User: On the target, a loop tyrosine sits close to a histidine and an asparagine, with prolines and a string of isoleucines nearby. The target is a MEKHLA domain-containing protein from the Terrabacteria group, possibly only one domain of it, and the binder is a small three-helix protein. How does the binder meet this surface?
Target sequence: MIIKLYLLDKIKPKITEISFMIPPVPDTNNQFYLGHINLLRQSYERLIGKTFGPKDLTGLSLAQAIYKAPYVVVSHSTEPDPVFNYANLTAQKLFEFPWAEFCQLPSRQSAEVPNQMERQQLLDTVTRKGFIENYQGIRIAKSGRRFWIKNVTVWNLYDTDGIYQGQGAIYSHWETIG
Starting binder: DDDDDEEDEELVREARPVARRARRRLQRAVRSGRFRPGPRSRKAQQAYFMALNSPNPRDYLQYAYVFLKLVPD

This is the structural model for those sequences.
């Protein structure tokens, strides 16, 4: 009891100081955000029935492999104008945003507005199935450079209690436009 | 040392009910549409993300309490 009250008092002052913290870059100190990688994998497997990332890896090795993978992995959170909460190294290089900037970027600002039919089809499919495969679209890097992403998988993230946590995307093909 | 072990055990005991509370509060906020675009919802989501990815119970509790403050019942 007394130790609990003392510890909680020590923690409470730090709450106000933490409110402006940008999540640090993925590294061994934060296990490359393994908790989030597990959310991506278990949601992907549950919805799609395929393995997310290297089959033989789990734990820290998996999280590090995803962060350093030669393909893009990104995700965003649940708010109405969602902001990215994860982007691996390949995504950071492709979009020309380092981690700190990527984690402040609304996902809509990295994409061209699709035509109304394409947008509606994406929304209908992801709402109905929880995922879409073979999606494509135009994305915009920090410099304004446009590129086409192809064979994209987008899937909804649900924790083990079924609570929606956001969306992830994975793809290995892109083509610079002009 | 032994003091660090005792602190960690107490922090783990506190973290379990806090985790359940935070998950339920997030679920309510998402289902009700109470998340609004802006810095408050963004800070709340960042805190929740950091809590889920904390390597120890002290960091978990710091972020989880920030989340709970930003997303009231």
């Amino acid at each position: 009891m007394i130790i609990k009250l003392y510890l909680l008092d020590k923690i409470k002052p730090k709450i106000t100081e933490i409110s402006f913290m940008i999540p640090p870059v993925p590294d061994t100190n934060n296990q490359f955000y393994l908790g989030h990688i597990n959310l991506l994998r278990q949601s992907y497997e549950r919805l799609i029935g395929k393995t997310f990332g290297p089959k033989d890896l789990t734990g820290l090795s998996l999280a590090q492999a995803i962060y350093k993978a030669p393909y893009v992995v990104v995700s965003h959170s649940t708010e109405p104008d969602p902001v990215f909460n994860y982007a691996n190294l390949t995504a950071q290089k492709l979009f020309e945003f380092p981690w700190a900037e990527f984690c402040q970027l609304p996902s809509r600002q990295s994409a061209e507005v699709p035509n109304q039919m394409e947008r509606q089809q994406l929304l209908d499919t992801v709402t109905r199935k929880g995922f879409i495969e073979n999606y494509q679209g135009i994305r915009i890097a920090k410099s304004g450079r446009r590129f086409w992403i192809k064979n994209v998988t987008v899937w909804n993230l649900y924790d083990t209690d079924g609570i929606y946590q956001g969306q992830g995307a994975i793809y290995s093909h892109w083509e610079t436009i002009g | 040392d032994d003091d660090d072990d005792e602190e960690d055990e107490e922090l783990v005991r506190e973290a379990r009910p806090v985790a359940r509370r935070a998950r339920r509060r997030l679920q309510r906020a998402v289902r009700s549409g109470r998340f609004r675009p802006g810095p408050r919802s963004r800070k709340a989501q960042q805190a929740y993300f950091m809590a889920l990815n904390s390597p120890n119970p002290r960091d978990y509790l710091q972020y989880a309490y920030v989340f709970l403050k930003l997303v009231p019942d």

Model: That tyrosine is the target's Tyr33, and Phe49 on the binder's helix 2 covers it together with His36 and Asn85. Helix 2 also reaches Pro23, Pro24 and Val83. Helix 3 lays Leu61, Tyr65 and Val66 along the target's Leu8, Ile11, Ile15 and Ile18, while helix 1 adds a salt bridge from Arg23 to Asp161. Structures and effects alike are computed by a structural model: plausible, but untested by experiment.

User: Start with V71T. Val71 lies in the binder's C-terminal loop and has no steady contact with the target. Can you tell me whether it improves or worsens binding?

Model: It worsens it, by prediction, so the working design stays as it is. Thr71 has no steady contact either. Elsewhere, Gln46 gains contact with Pro23 and a hydrogen bond to the backbone of Cys103, while Pro37 loses Pro80. The contacts don't clearly explain the drop.

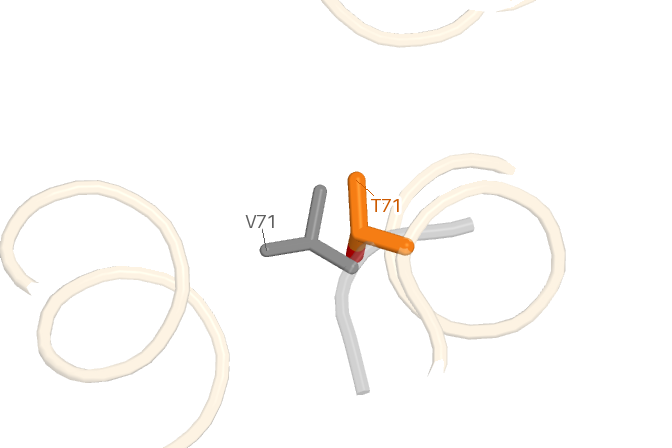
V71T on the binder, with no target residue close enough to be drawn; the old side chain is gray and the new one orange, and target residues in these close-ups are blue. Each close-up shows one of several predicted models, with close polar atoms joined by dashes; a bond that most other predictions lack is treated as absent in the text.

User: Next is Y48D. Tyr48, on helix 2, only grazes the target's Gln165. Choose one label: beneficial, detrimental or neutral.

Model: Detrimental, and the predicted loss is large. The working design is unchanged. The model gives no trustworthy placement for this mutant, so Asp48 has no contacts to interpret. The mutation swaps a large aromatic ring for a small negative charge, which may suit this spot poorly, but Tyr48's slight contact doesn't account for so big a fall.

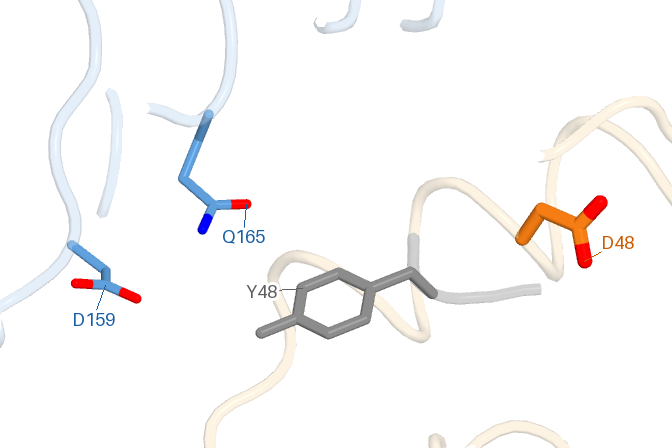
Y48D laid onto the earlier design's pose, with the target's Asp159 and Gln165.

User: Now two mutations together, Q27E and P37D. Gln27, on helix 1, rests against the target's Ile163; Pro37, in the loop before helix 2, rests against Pro80. If both are made, is the result a stronger or weaker binder?

Model: Weaker, according to the model, and neither mutation is kept. Again there is no reliable pose, so the new contacts are unknown. One possible reason is that Asp37 puts a negative charge near the target's Glu79 and Asp81, but the pair alone can't say which mutation does the harm.

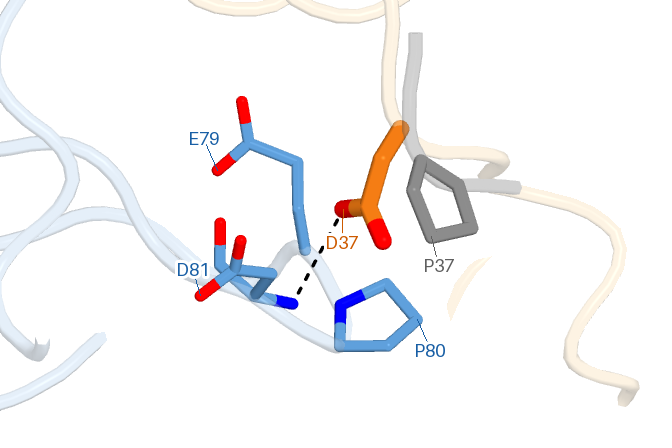
P37D beside the target's Glu79, Pro80 and Asp81.

User: What about F49N? Phe49 is the helix 2 residue covering Tyr33, His36 and Asn85. With respect to the target, does this mutant bind more tightly than the working design?

Model: No; predicted binding is much weaker, and Phe49 stays. The model finds no dependable arrangement for Asn49. The likely reason is the loss of a broad, nonpolar aromatic ring, since asparagine is small and polar and can't cover the same surface.

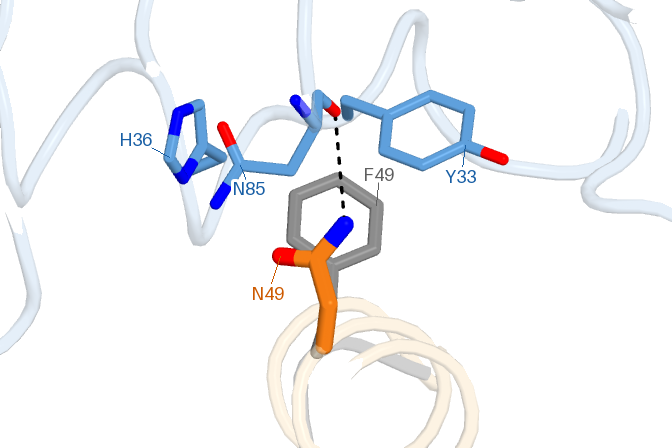
F49N beside the target's Tyr33, His36 and Asn85.

User: Then P55V. Pro55 sits in the loop between helices 2 and 3 and lightly touches the target's Asn29. Does this mutation improve or worsen binding?

Model: It improves it, the model predicts, so Val55 enters the working design. Val55 now rests against Asn30 and Gln31. Ala15 also gains Leu7, Val30 gains Pro80 and Met50 gains Met21. Valine's nonpolar side chain may simply make fuller contact here, though the wider gains could matter as much.

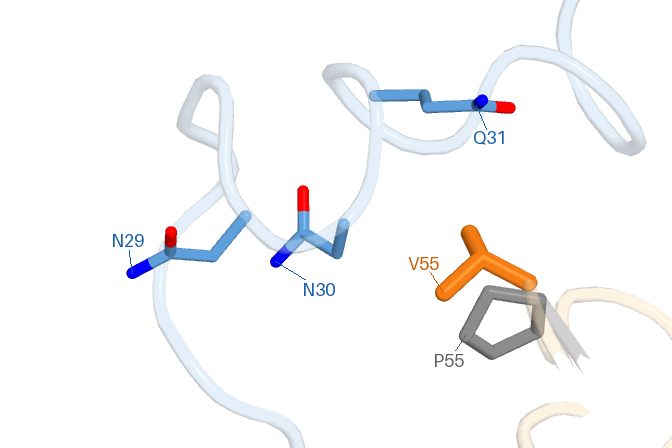
P55V beside the target's Asn29, Asn30 and Gln31.

User: Next, A47M with F49L, both on helix 2. Ala47 lightly touches the target's Met21, and Phe49 covers Tyr33, His36 and Asn85. Beneficial, detrimental or neutral?

Model: Detrimental, with a large predicted loss, so both are dropped. Met47 sits more fully on Met21, and Leu49 still reaches all three of phenylalanine's partners. However, Met50 loses Tyr33 and Arg42 loses its salt bridge with Asp81. Leucine lacks an aromatic ring, which may count against it, but the two mutations can't be separated here.

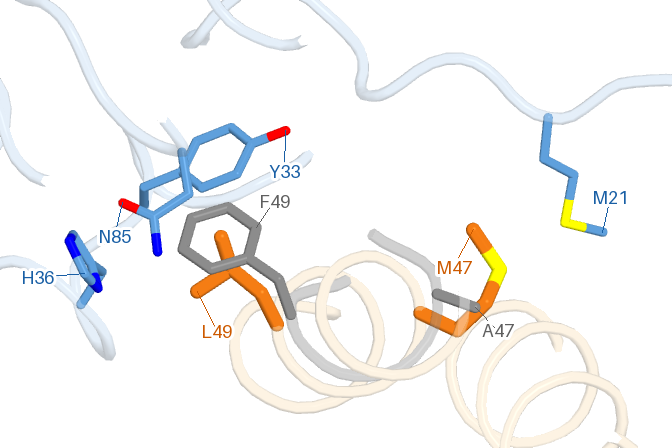
A47M and F49L beside the target's Met21, Tyr33, His36 and Asn85.

User: Take position 47 alone, then: A47V, replacing the alanine that lightly touches Met21. Is the result a stronger or weaker binder?

Model: Weaker, by prediction, and Ala47 stays. Val47 lightly touches Ile18 instead, and the whole pose shifts. Glu7 trades its salt bridge with Lys14 for one with Lys10, and Asp8 loses its own bridge to Lys14, although Arg23 gains one with Asp161. The bulkier side chain may be what disturbs the fit.

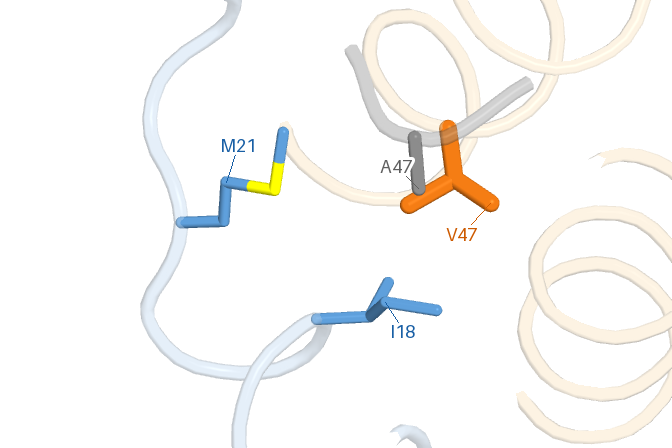
A47V beside the target's Ile18 and Met21.

User: On helix 3, L61I. Leu61 rests against the target's Ile11. Does the mutant bind more tightly than the working design?

Model: No, predicted binding is essentially unchanged, and Leu61 is retained. Ile61 keeps the contact with Ile11, while Met50 and Tyr63 both lose Met21. Leucine and isoleucine are similar in size and equally nonpolar, which probably explains the small effect.

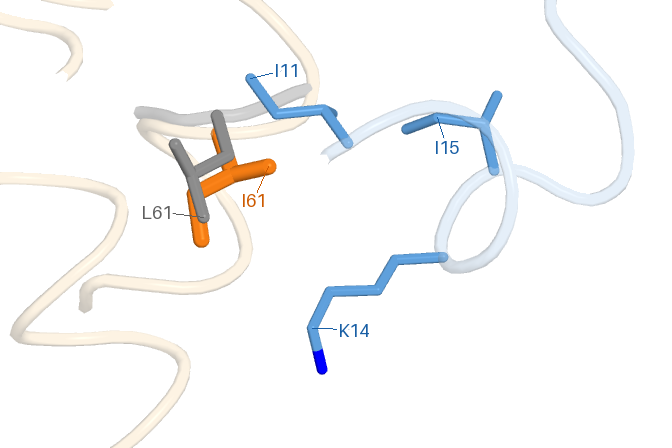
L61I beside the target's Ile11, Lys14 and Ile15.

User: Another pair: V18L and Q45K. Val18, on helix 1, touches the target's Leu7; Gln45, on helix 2, touches Glu79. Do these improve or worsen binding?

Model: They worsen it, and by a wide predicted margin, so neither is carried forward. The model offers no pose worth trusting. A lysine near Glu79 might look attractive on charge alone, so the contacts don't explain the result, and the blame can't be divided between the two.

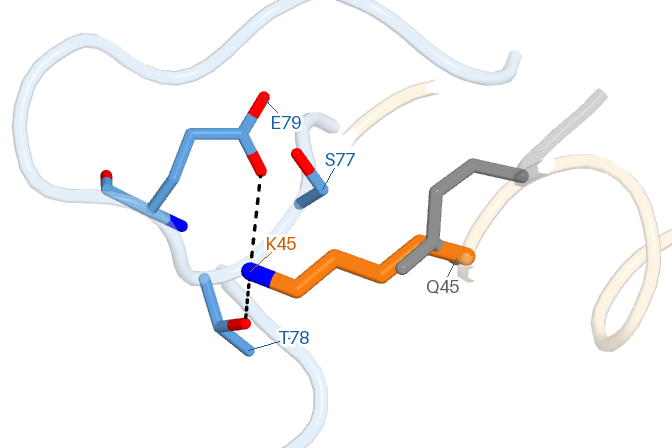
Q45K beside the target's Ser77, Thr78 and Glu79.

User: Now Q27E by itself. In the working design Gln27 only brushes Thr78 and Tyr164. Beneficial, detrimental or neutral?

Model: Neutral, in the model's estimate, and Gln27 stays. Glu27 settles against Tyr164, while Arg23 loses a hydrogen bond to Gln165. That small exchange may roughly cancel. It also hints that P37D matters more in the earlier pair, though that pair was judged before Val55 came in.

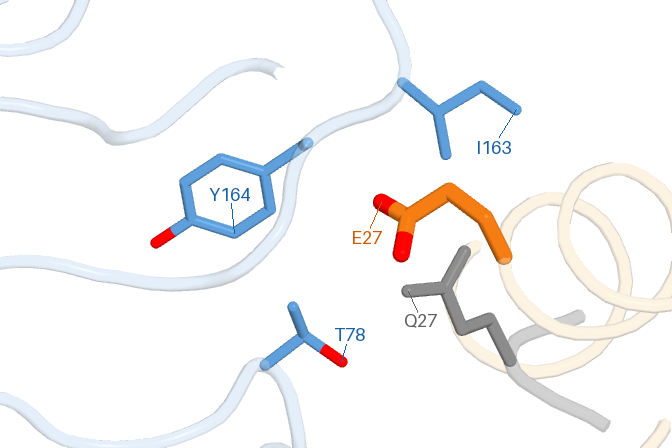
Q27E beside the target's Thr78, Ile163 and Tyr164.

User: S41T, at the start of helix 2. Ser41 makes a hydrogen bond to the target's Glu79. Would the mutant be a stronger or weaker binder?

Model: Neither; it is predicted to be comparable, and Ser41 remains. Thr41 makes no steady contact, and Gln45 also loses its touch on Glu79. The hydrogen bond from Ser41 therefore seems to contribute little in this model.

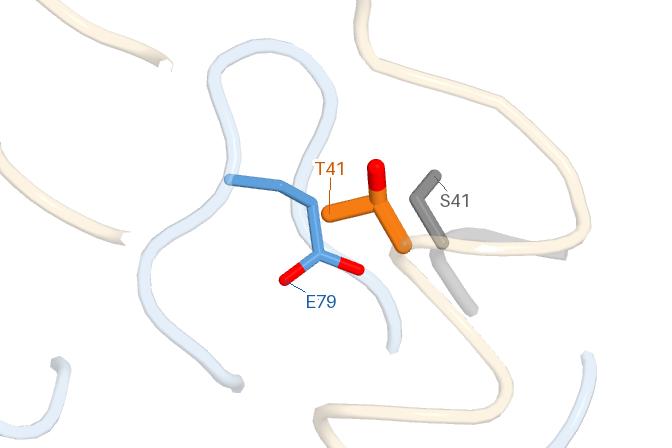
S41T beside the target's Glu79.

User: Back to position 49 with F49Y, which keeps a ring where phenylalanine covers Tyr33, His36 and Asn85. Does this variant bind more tightly?

Model: No; predicted binding is much weaker, and Phe49 stays again. No reliable pose emerges for Tyr49. The mutation adds only a polar hydroxyl group, so this spot probably has little tolerance for one.

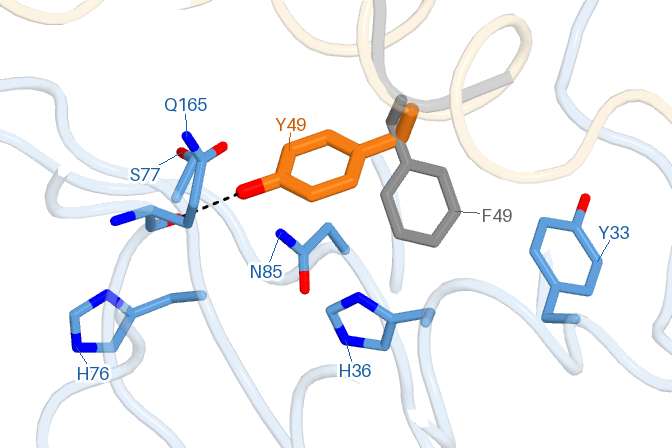
F49Y beside the target's Tyr33, His36, His76, Ser77, Asn85 and Gln165.

User: Consider V66Y with V71W. Val66, on helix 3, touches the target's Ile18, and Val71, in the C-terminal loop, makes a hydrogen bond to Lys4 through its own backbone. Does the pair improve or worsen binding?

Model: It worsens it, with a large predicted drop, and both valines stay. Tyr66 actually reaches more, touching Ile15, Ile18 and Ser19, but Trp71 has no steady contact. The pose shifts, and Glu7 and Asp8 lose their salt bridges with Lys14. Two bulky aromatic side chains may force that shift, though which one matters more is unclear.

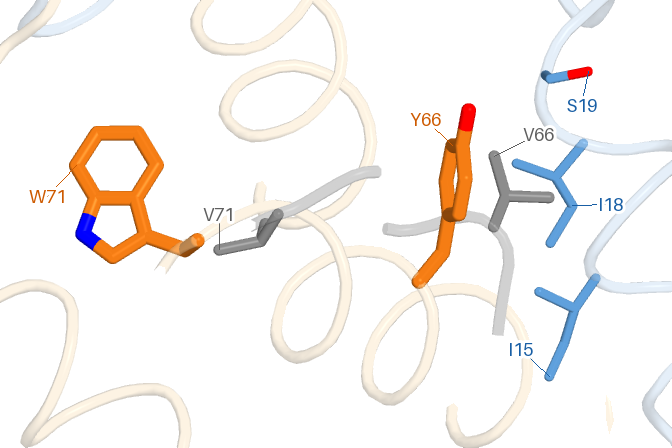
V66Y and V71W, with the target's Ile15, Ile18 and Ser19.

User: Next, Q45F and D73E. Gln45 touches the target's Glu79; Asp73, at the C-terminal end, touches Met1 and forms a salt bridge with Lys4. Which label fits: beneficial, detrimental or neutral?

Model: Beneficial, by prediction, and both mutations join the working design. Phe45 touches Thr78 as well as Glu79, while Glu73 has no steady contact. The pose shifts too: Glu7 now pairs with Lys10 rather than Lys14, Leu11 reaches Leu7 and Glu14 reaches Lys4. Phenylalanine's larger nonpolar surface may help, but the pair shares the credit.

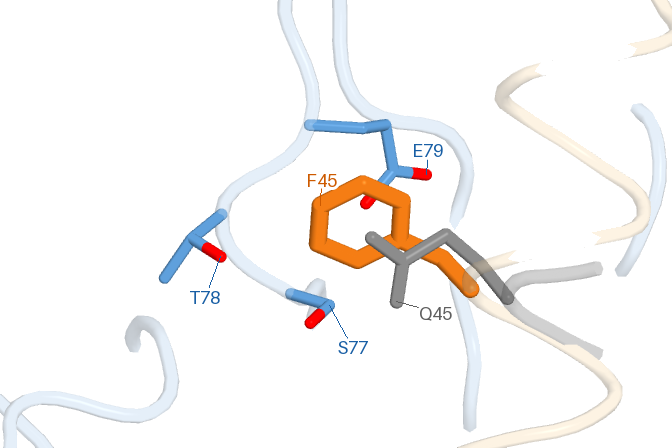
Q45F beside the target's Ser77, Thr78 and Glu79.

User: Then test that phenylalanine with F45G, which removes the side chain touching Thr78 and Glu79. Stronger or weaker?

Model: Much weaker, the model predicts, so Phe45 stays. Gly45 has only a faint contact with Glu79. Pro37 loses Asp81 and Met50 loses Tyr33, although Arg23 gains Ile163. Glycine has no side chain to cover the surface, and it also tends to loosen a helix; either could contribute.

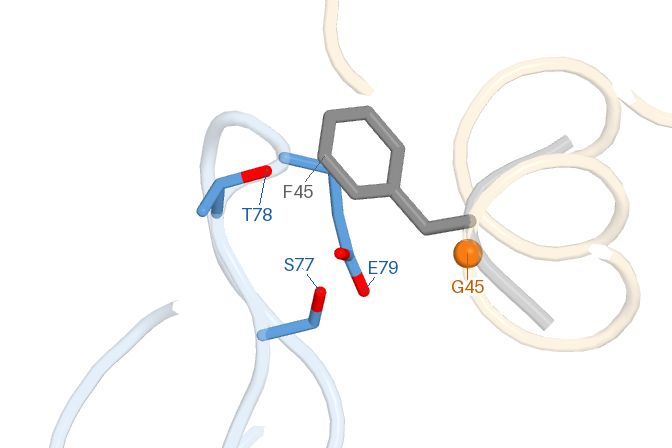
F45G beside the target's Ser77, Thr78 and Glu79.

User: M50L, also on helix 2. Met50 touches the target's Pro23, Pro24 and Tyr33. Does the mutant bind more tightly than the working design?

Model: No, binding is predicted to be essentially unchanged, and Met50 is kept. Leu50 holds on to Pro23 only. Glu7 gains Leu7, while Glu14 loses Lys4 and Tyr65 loses Ile15. Both side chains are nonpolar and of similar size, which may be why the change is tolerated.

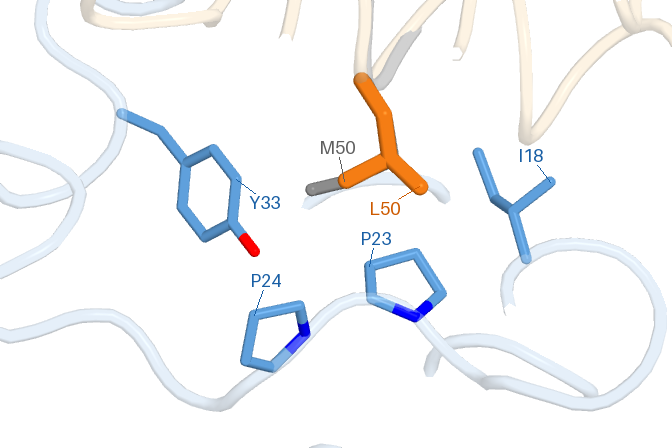
M50L beside the target's Ile18, Pro23, Pro24 and Tyr33.

User: R42H, near the start of helix 2. Arg42 rests against the target's Val83. Does this improve or worsen binding?

Model: It improves it, according to the prediction, and His42 joins the working design. His42 keeps Val83 and adds hydrogen bonds to Glu79, Gln104 and the backbone of Cys103. Asn53 loses its contacts with Gly35 in exchange. A compact, polar ring probably suits this mixed polar and nonpolar patch.

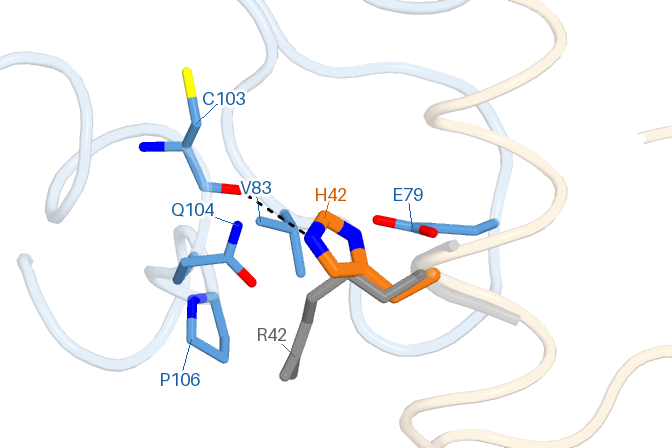
R42H beside the target's Glu79, Val83, Cys103, Gln104 and Pro106.

User: Last, R36N with Q46L. Arg36, in the loop before helix 2, grazes the target's Pro80, and Gln46, on helix 2, rests against Pro23. Beneficial, detrimental or neutral?

Model: Detrimental, with a large predicted loss, so neither is kept. Asn36 has no steady contact, while Leu46 still touches Pro23. His42 loses its hydrogen bond to the backbone of Cys103, and Phe35 loses Pro80. Losing the polar group of Gln46 or the positive charge of Arg36 may hurt, but the pair can't tell us which.

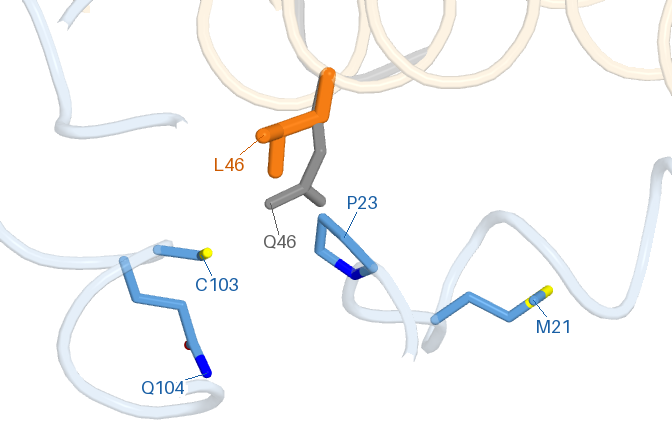
Q46L beside the target's Met21, Pro23, Cys103 and Gln104.

User: So which design comes out on top?

Model: The one carrying P55V, Q45F, D73E and R42H. It is predicted to be far better than the starting binder, with a confidently modelled interface.
Final binder: DDDDDEEDEELVREARPVARRARRRLQRAVRSGRFRPGPRSHKAFQAYFMALNSVNPRDYLQYAYVFLKLVPE

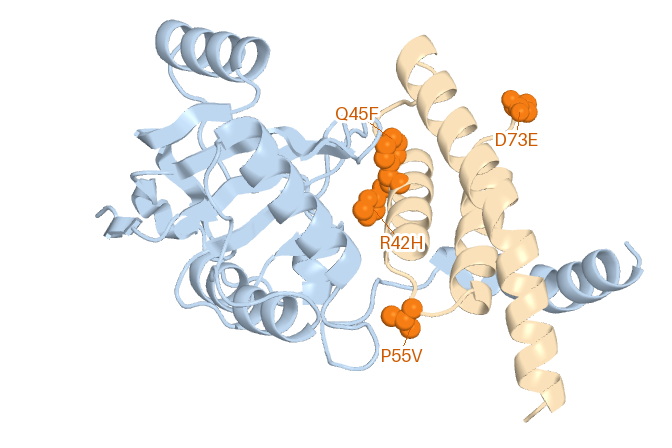
The whole final complex, with the target pale blue, the binder pale orange, and the side chains that differ from the start shown as orange spheres.

User: What does this target want from a binder, then?

Model: The predictions favor a helix 2 that is mostly nonpolar, with polar groups at chosen points. Position 49 is the strictest: phenylalanine over Tyr33, His36 and Asn85 is preferred, asparagine and tyrosine both fail, and leucine fails alongside A47M. Position 45 favors phenylalanine against Thr78 and Glu79. Glycine is poor there, and lysine is doubtful because it was paired with V18L. Position 42 favors histidine, which combines hydrogen bonds with contact to Val83. Position 47 does better with small alanine than with valine, and position 50 accepts methionine or leucine near Pro23.

Around that core, valine at 55 suits the Asn30 and Gln31 loop. Helix 3 should stay nonpolar along Ile11, Ile15 and Ile18, where leucine and isoleucine serve equally at 61. On helix 1, acidic Glu7 can pair with Lys10, and Arg23 with Asp159 and Asp161.

What to avoid is aspartate at 48 and, more tentatively, aspartate at 37, bulky changes at 66 and 71, and the R36N and Q46L pair. Positions 27 and 41 look forgiving of the single changes tried, so they offer little to gain from those swaps.